# Side-chain swaps in a minibinder against a bacterial DUF2383 domain-containing protein

Target, a bacterial DUF2383 domain-containing protein: MRFDQTRDILQHQVADYHRSLSRLYRDCTLQNASPRNRLMLDYLSDHESKLAQAIDEFMAEAPHEALDYWFKRIERPFPVADPALLDKASLTDLDRLTGAAVQFKSDLIAFYDHLLLQCDSETTTTLFQTLRDQEDKALKRLIRHAQGLADL

Starting binder: MSRRQRITRDSLKRAFSILDAEGENGDSEPLQTLRIKALLLLFFASDDDFDEDFEDVVDDFFDAFEDYLENN

The predicted pose of the binder on its target:
Amino acid sequence: MRFDQTRDILQHQVADYHRSLSRLYRDCTLQNASPRNRLMLDYLSDHESKLAQAIDEFMAEAPHEALDYWFKRIERPFPVADPALLDKASLTDLDRLTGAAVQFKSDLIAFYDHLLLQCDSETTTTLFQTLRDQEDKALKRLIRHAQGLADL
Amino acid sequence: MSRRQRITRDSLKRAFSILDAEGENGDSEPLQTLRIKALLLLFFASDDDFDEDFEDVVDDFFDAFEDYLENN
Repeated sequence: MRFDQTRDILQHQVADYHRSLSRLYRDCTLQNASPRNRLMLDYLSDHESKLAQAIDEFMAEAPHEALDYWFKRIERPFPVADPALLDKASLTDLDRLTGAAVQFKSDLIAFYDHLLLQCDSETTTTLFQTLRDQEDKALKRLIRHAQGLADL
Repeated sequence: MSRRQRITRDSLKRAFSILDAEGENGDSEPLQTLRIKALLLLFFASDDDFDEDFEDVVDDFFDAFEDYLENN
């Protein structure tokens, strides 16, 4: 792990992860996805793009001192937006696509949970707990969105 | 955006502005925590996120915000 400061984790890992996921979903849309899966991919791509933008906006306005926390040791690697999780079946099988999206969000939530286990700053705990809870809520919402698409 | 959502976002923006001004005169962990929370709620809340659970989180924030102002 190269990034141990809150500022670097948010700027160089979290925001980049969201941007990479948005690009990954968009690329899948261009690969002859079924009409239903294109709707889900558009939703997922837009969602991740908005999260990356939210991190960028937060970093621009946040007090510098609040982002100075240094984690002592981060033993869990930051997750990778692995294209292999979006296989050929994900282009036409909505459950397969949804499962991959759930995995990407679950990986990020697990990373936040790892940070929270070792965090001894109230400000830093509030930051990552809020981000973790928003991801959990977004995970439940994407499942509900996929269920709505399945009924079409 | 609903009227309630707009009022909530305007209130968070106003609270952040007040907290940001407080930081210019001195900083503390309680102040930094409130500034971070207000900003996160403002930027990460979307139209889809606005529900009763989110409103409870915002109410808890404003309770802490008012307590801070009364003690400082």

All structures and binding outcomes below are computed predictions, with no measurements behind them.

## 1. Leu40 and Asp48

The first candidate, carrying the binder swaps p.Leu40Phe and p.Asp48Tyr, was predicted to bind far more weakly than the starting design. Leu40, in binder helix 2, had rested against target Phe58, Leu127 and Thr130, while the loop backbone at Asp48 hydrogen-bonded to target Arg141. No reliable complex emerged. Crowding by the new rings was plausible, but neither swap could be singled out.

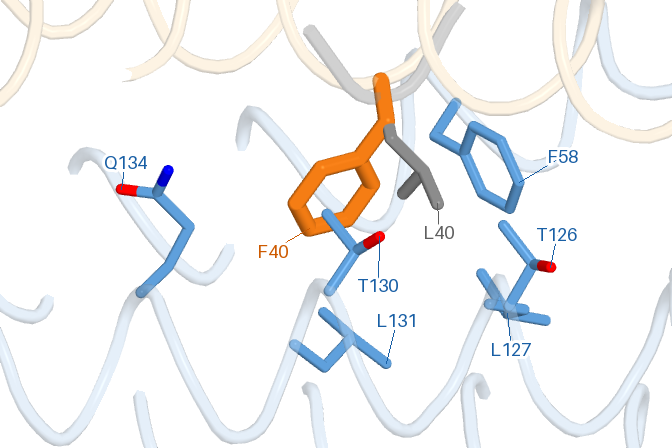
Close-up of p.Leu40Phe, with the old side chain gray, the new one orange, and target residues including Phe58, Leu127 and Thr130 blue. Dashes in these pictures mark polar contacts in a single prediction; the text counts only contacts that most of the models share.

## 2. Ile36

The swap p.Ile36Met was a predicted loss against the parent, the best design so far. Isoleucine in helix 2 had touched target Phe58, Pro63, Ala66, Thr123 and Leu127; methionine traded Pro63 for Thr126. A long, flexible chain perhaps suited this largely nonpolar site less well than a branched one.

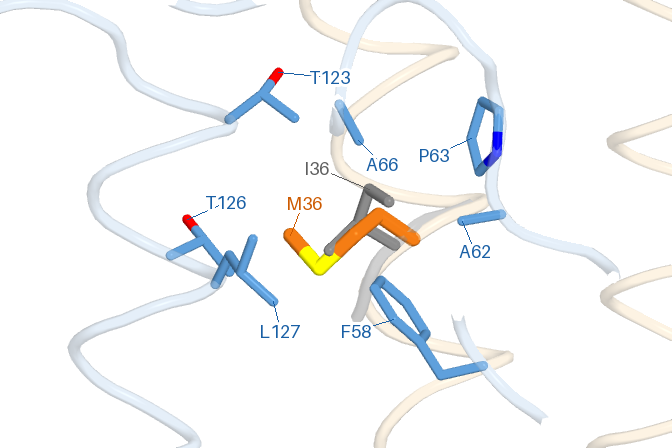
The p.Ile36Met swap among target Phe58, Pro63, Thr126 and Leu127.

## 3. Phe16 and Leu39

Together, p.Phe16Tyr and p.Leu39Val were expected to hurt badly. Phe16 in binder helix 1 had only grazed target Glu61, whereas Leu39 in helix 2 lay against target Phe58, Glu61 and Ala62. Valine may have been too short to reach them, although the uncertain placement of this candidate left the cause open.

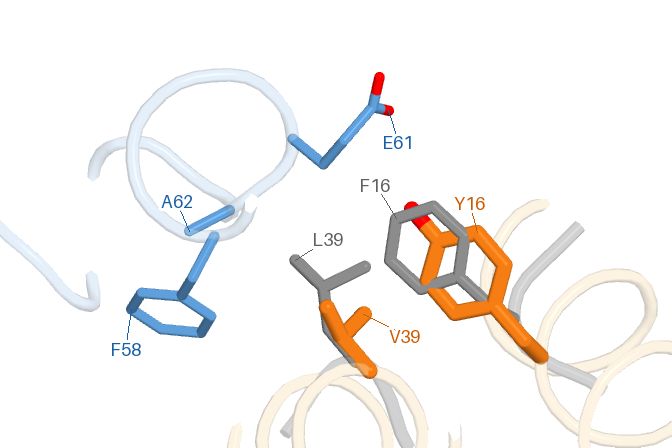
The p.Leu39Val and p.Phe16Tyr swaps beside target Phe58, Glu61 and Ala62.

## 4. Leu39

On its own, p.Leu39Phe was predicted to be very harmful. Leucine's fit against target Phe58, Glu61 and Ala62 gave way to a model with no dependable binding arrangement. Since both side chains are hydrophobic, shape probably mattered here.

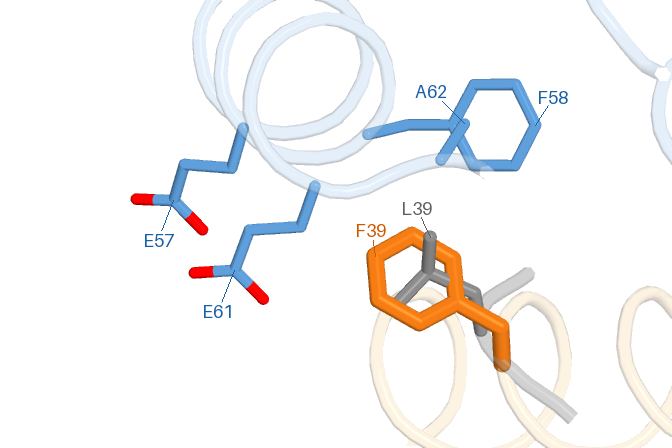
The p.Leu39Phe swap near target Glu57, Phe58, Glu61 and Ala62.

## 5. Ile36

With p.Ile36Val, the candidate was predicted to bind more tightly and became the parent. Valine, one carbon smaller, gave up target Ala66 but retained Phe58, Pro63, Thr123 and Leu127, and binder Thr33 gained side-chain contact with target Glu122. The compact, branched residue may have let helix 2 settle more comfortably.

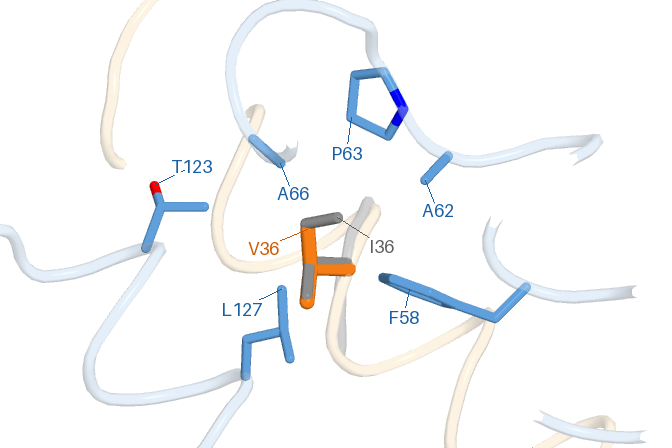
The p.Ile36Val swap with target Phe58, Pro63, Ala66 and Leu127.

## 6. Asp49

The loop swap p.Asp49Ser was predicted to be harmless but no improvement, and was not kept. Aspartate had formed a salt bridge with target Arg141 and a hydrogen bond with Gln134; serine merely brushed them. Those bonds apparently added little, as often happens where water competes for polar groups.

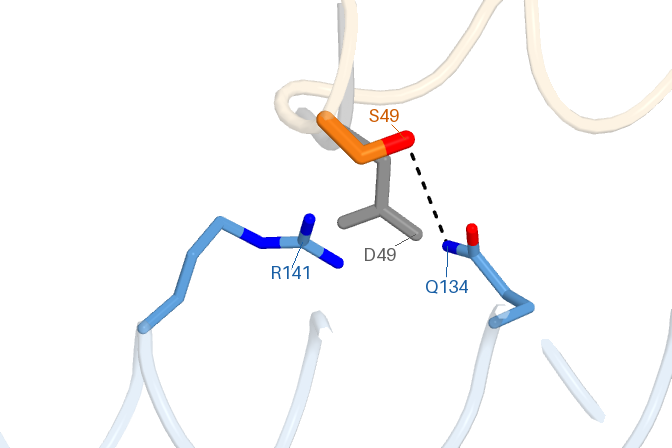
The p.Asp49Ser swap beside target Gln134 and Arg141.

## 7. Asp27 and Phe43

Combining p.Asp27Glu with p.Phe43Tyr left predicted binding about level, so the parent stayed. Glu27 preserved the binder loop's negative charge near target Glu65, and with it any repulsion. In helix 2, Tyr43 still met target Glu57 and Phe58 and added a hydrogen bond to Glu61, with no evident net benefit.

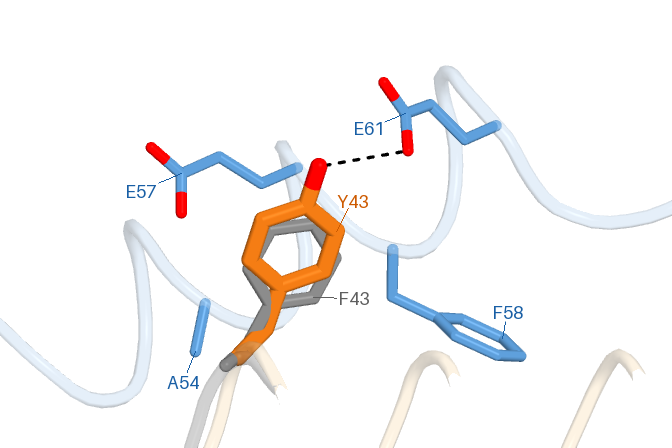
The p.Phe43Tyr swap with target Glu57, Phe58 and Glu61.

## 8. Lys37, Leu39 and Leu40

The helix 2 swaps p.Lys37Asn, p.Leu39Met and p.Leu40Val brought a large predicted loss. Asn37 lacked lysine's hydrogen bond to target Thr130, Val40 no longer reached target Leu127, and Met39 kept leucine's partners. Binder Glu29 also lost hydrogen bonds to target Ser121 and the Thr123 backbone. Shortening positions 37 and 40 was a possible cause, though neither change was isolated.

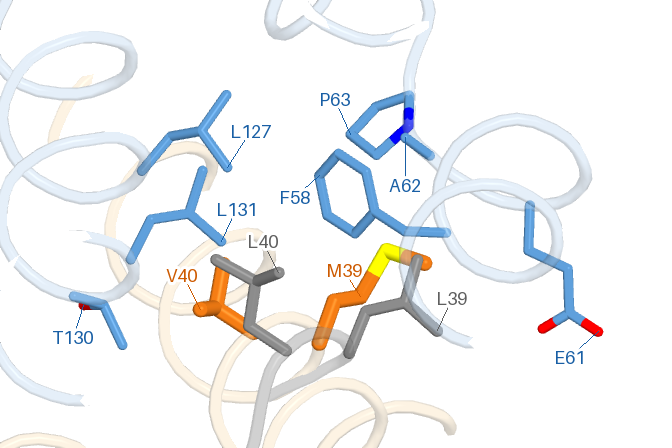
The p.Leu39Met and p.Leu40Val swaps near target Phe58, Leu127 and Thr130.

## 9. Glu29, Asp53 and Phe54

A candidate bearing p.Glu29Tyr, p.Asp53Lys and p.Phe54Lys was predicted to bind much more weakly. Glu29, early in binder helix 2, had hydrogen-bonded to target Ser121 and the backbone of Glu122 and Thr123; tyrosine only skimmed Thr123. The helix 3 swaps removed marginal contacts with target Lys137. The lost network seemed the likeliest cause, though the added positive charge could have contributed.

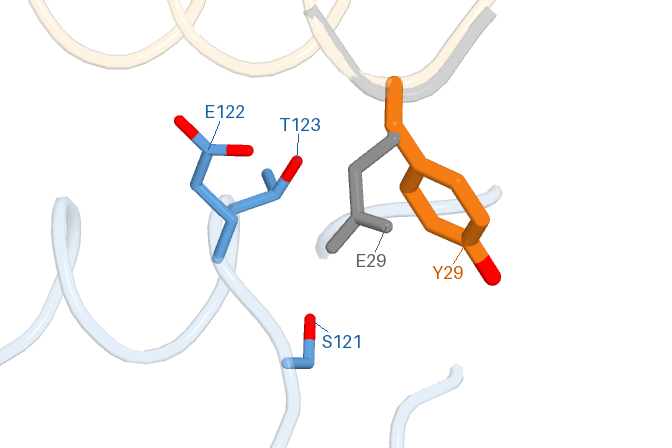
The p.Glu29Tyr swap beside target Ser121, Glu122 and Thr123.

## 10. Glu29, Arg35 and Val36

The set p.Glu29Lys, p.Arg35Asn and p.Val36Ile was expected to hurt severely. Lysine, whose charged tip cannot accept hydrogen bonds, lost the network around target Ser121. Binder Asn35 fell away from target Pro63, and Ile36 restored the less favored starting residue and its contact with target Ala66. Each swap may have carried a cost.

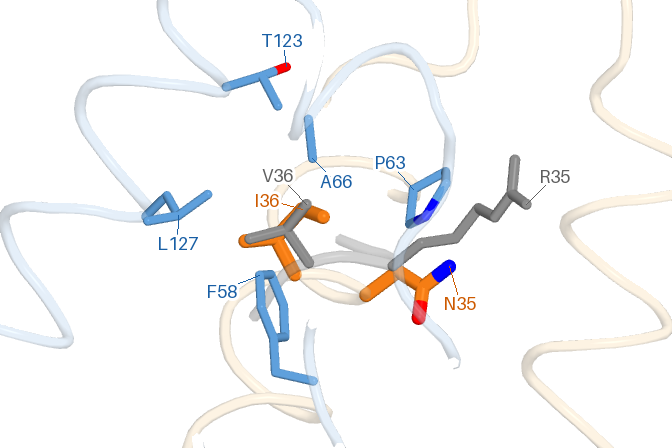
The p.Val36Ile and p.Arg35Asn swaps with target Phe58, Pro63 and Ala66.

## 11. Leu40

For p.Leu40Asp, the predicted loss was large. Leucine had covered target Phe58, Leu127 and Thr130, but the aspartate candidate could not be placed reliably. The likely reason was the cost of stripping water from a carboxylate in a mostly nonpolar site.

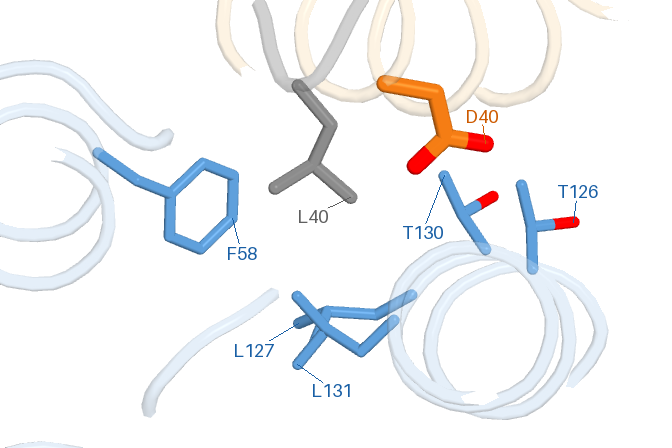
The p.Leu40Asp variant overlaid on the parent's pose, with target Phe58, Leu127 and Thr130.

## 12. Gln32, Thr33 and Asp49

Jointly, p.Gln32Asn, p.Thr33Ala and p.Asp49Ser were predicted to be helpful, and all were carried forward. In helix 2, position 32 shifted from target Glu65 to Thr123. Ala33 still touched target Glu122 but shed threonine's side-chain hydrogen bonds to Thr123, while binder Glu29 gained one there. Ser49 gave up the salt bridge to target Arg141. Because that swap had been neutral alone, the gain plausibly came from the smaller side chains at 32 and 33.

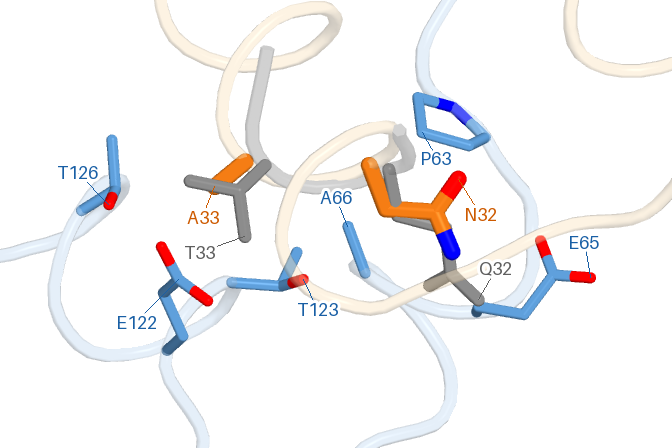
The p.Thr33Ala and p.Gln32Asn swaps near target Glu65, Glu122 and Thr123.

## 13. Glu29

The swap p.Glu29Gln was expected neither to help nor to hurt, and was not adopted. Glutamine maintained the hydrogen bonds to target Ser121, Glu122 and Thr123 and added one to Glu65. This suggested that the position depended on hydrogen-bond geometry more than on negative charge.

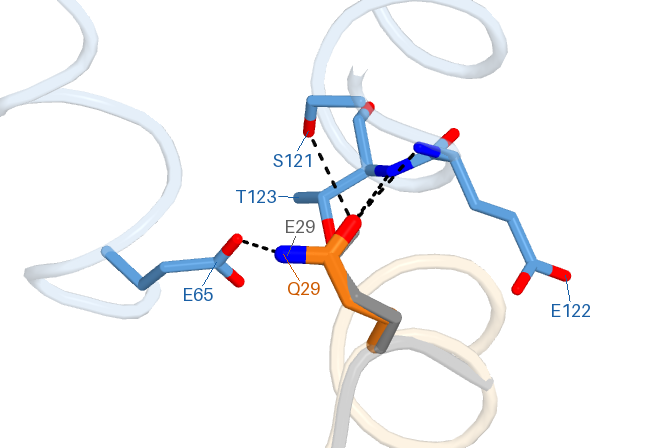
The p.Glu29Gln swap with target Glu65, Ser121, Glu122 and Thr123.

## 14. Leu39 and Asp48

Pairing p.Leu39Asn with p.Asp48Thr was predicted to be strongly harmful. Binder Asn39 hydrogen-bonded to the backbone of target Phe58 but lost touch with Glu61 and Ala62. Binder Thr48 lacked the backbone bond to target Arg141, and binder Lys37 lost its bond to target Thr130. A polar contact probably could not replace leucine's nonpolar surface, though the loop swap may have shared responsibility.

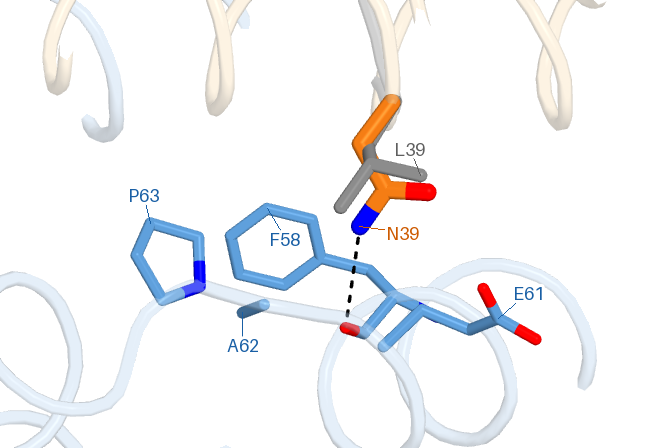
The p.Leu39Asn swap beside target Phe58, Glu61 and Ala62.

## 15. Arg35 and Asp47

With p.Arg35Asn and p.Asp47Phe, the candidate was predicted to bind far more weakly. Binder Arg35 had leaned on target Pro63, whereas the binder loop's Asp47 had no lasting partner. No trustworthy complex was available to explain the result. Asn35 had also appeared in candidate 10, but was never tried alone.

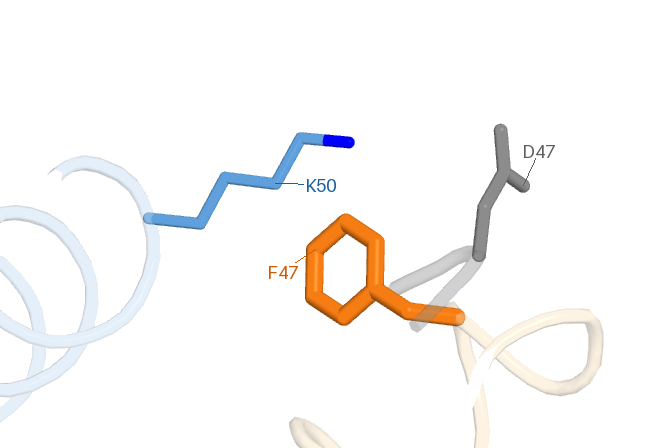
The p.Asp47Phe variant overlaid on the parent's pose, with target Lys50.

## 16. Phe43 and Ser46

The swaps p.Phe43Leu and p.Ser46Thr yielded a predicted gain and a new parent. Leucine met target Ala54, Glu57 and Phe58 as phenylalanine had, and loop position 46 made no persistent contact before or after. Binder Phe16 gained contact with target Glu61 and binder Ser49 bonded to target Gln134, while binder Phe44 left target Leu51 and Ala54. These mixed changes did not clearly explain the gain.

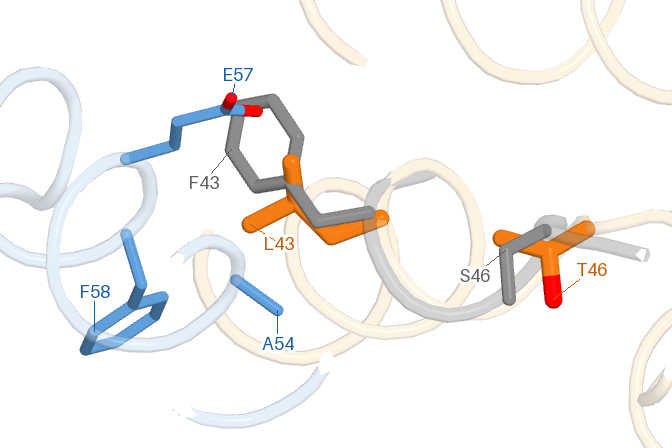
The p.Phe43Leu and p.Ser46Thr swaps with target Ala54, Glu57 and Phe58.

## 17. Ser11, Asp27 and Asp53

Introducing p.Ser11Gln, p.Asp27Pro and p.Asp53Ser made little predicted difference, and the parent was retained. Position 11 in helix 1 still lacked a stable target partner. Binder Pro27 stayed against target Glu65 without the like charge, and binder Ser53 hydrogen-bonded to target Lys137. These peripheral changes apparently mattered little or offset one another.

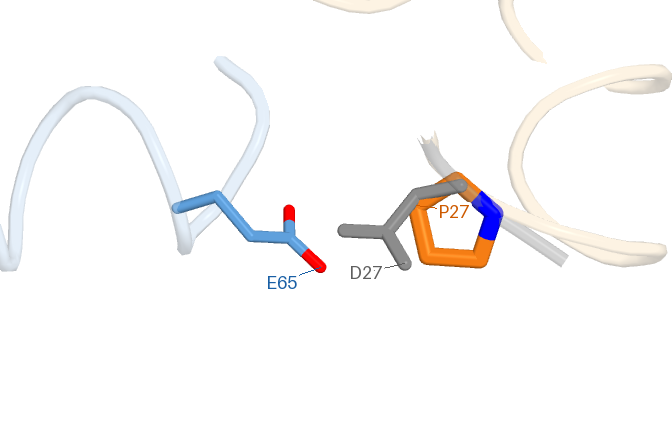
The p.Asp27Pro swap beside target Glu65.

## The resulting design and the target's preferences

Candidate 16 was the best overall: MSRRQRITRDSLKRAFSILDAEGENGDSEPLNALRVKALLLLLFATDDSFDEDFEDVVDDFFDAFEDYLENN

It carried p.Gln32Asn, p.Thr33Ala, p.Ile36Val, p.Phe43Leu, p.Ser46Thr and p.Asp49Ser, had a confidently modelled interface, and was predicted to bind far more tightly than the starting design.

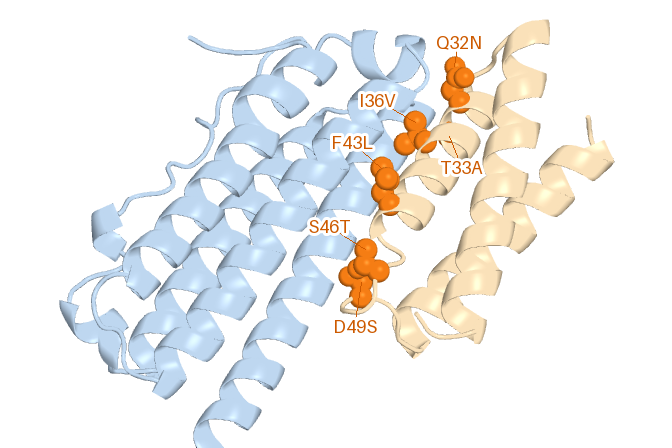
The whole final complex, with the target pale blue, the binder pale orange and side chains differing from the start as orange spheres.

The predictions favored a binder whose helix 2 laid moderately sized aliphatic side chains around target Phe58 and Leu127. Valine outperformed isoleucine and methionine at binder position 36, and every candidate that replaced Leu39 or Leu40 fared much worse. Position 29 was best served by glutamate or glutamine, hydrogen-bonded to target Ser121 through Thr123. Binder Arg35 and Lys37 appeared worth keeping, and smaller residues at 32, 33 and 43 accompanied gains, although that evidence came only from combined swaps.

The predictions argued against phenylalanine at binder position 39 and aspartate at 40 and, less directly, against shortening either leucine or placing tyrosine or lysine at 29. Extra peripheral hydrogen bonds and the salt bridge from position 49 offered little predicted benefit compared with a well-fitted nonpolar core.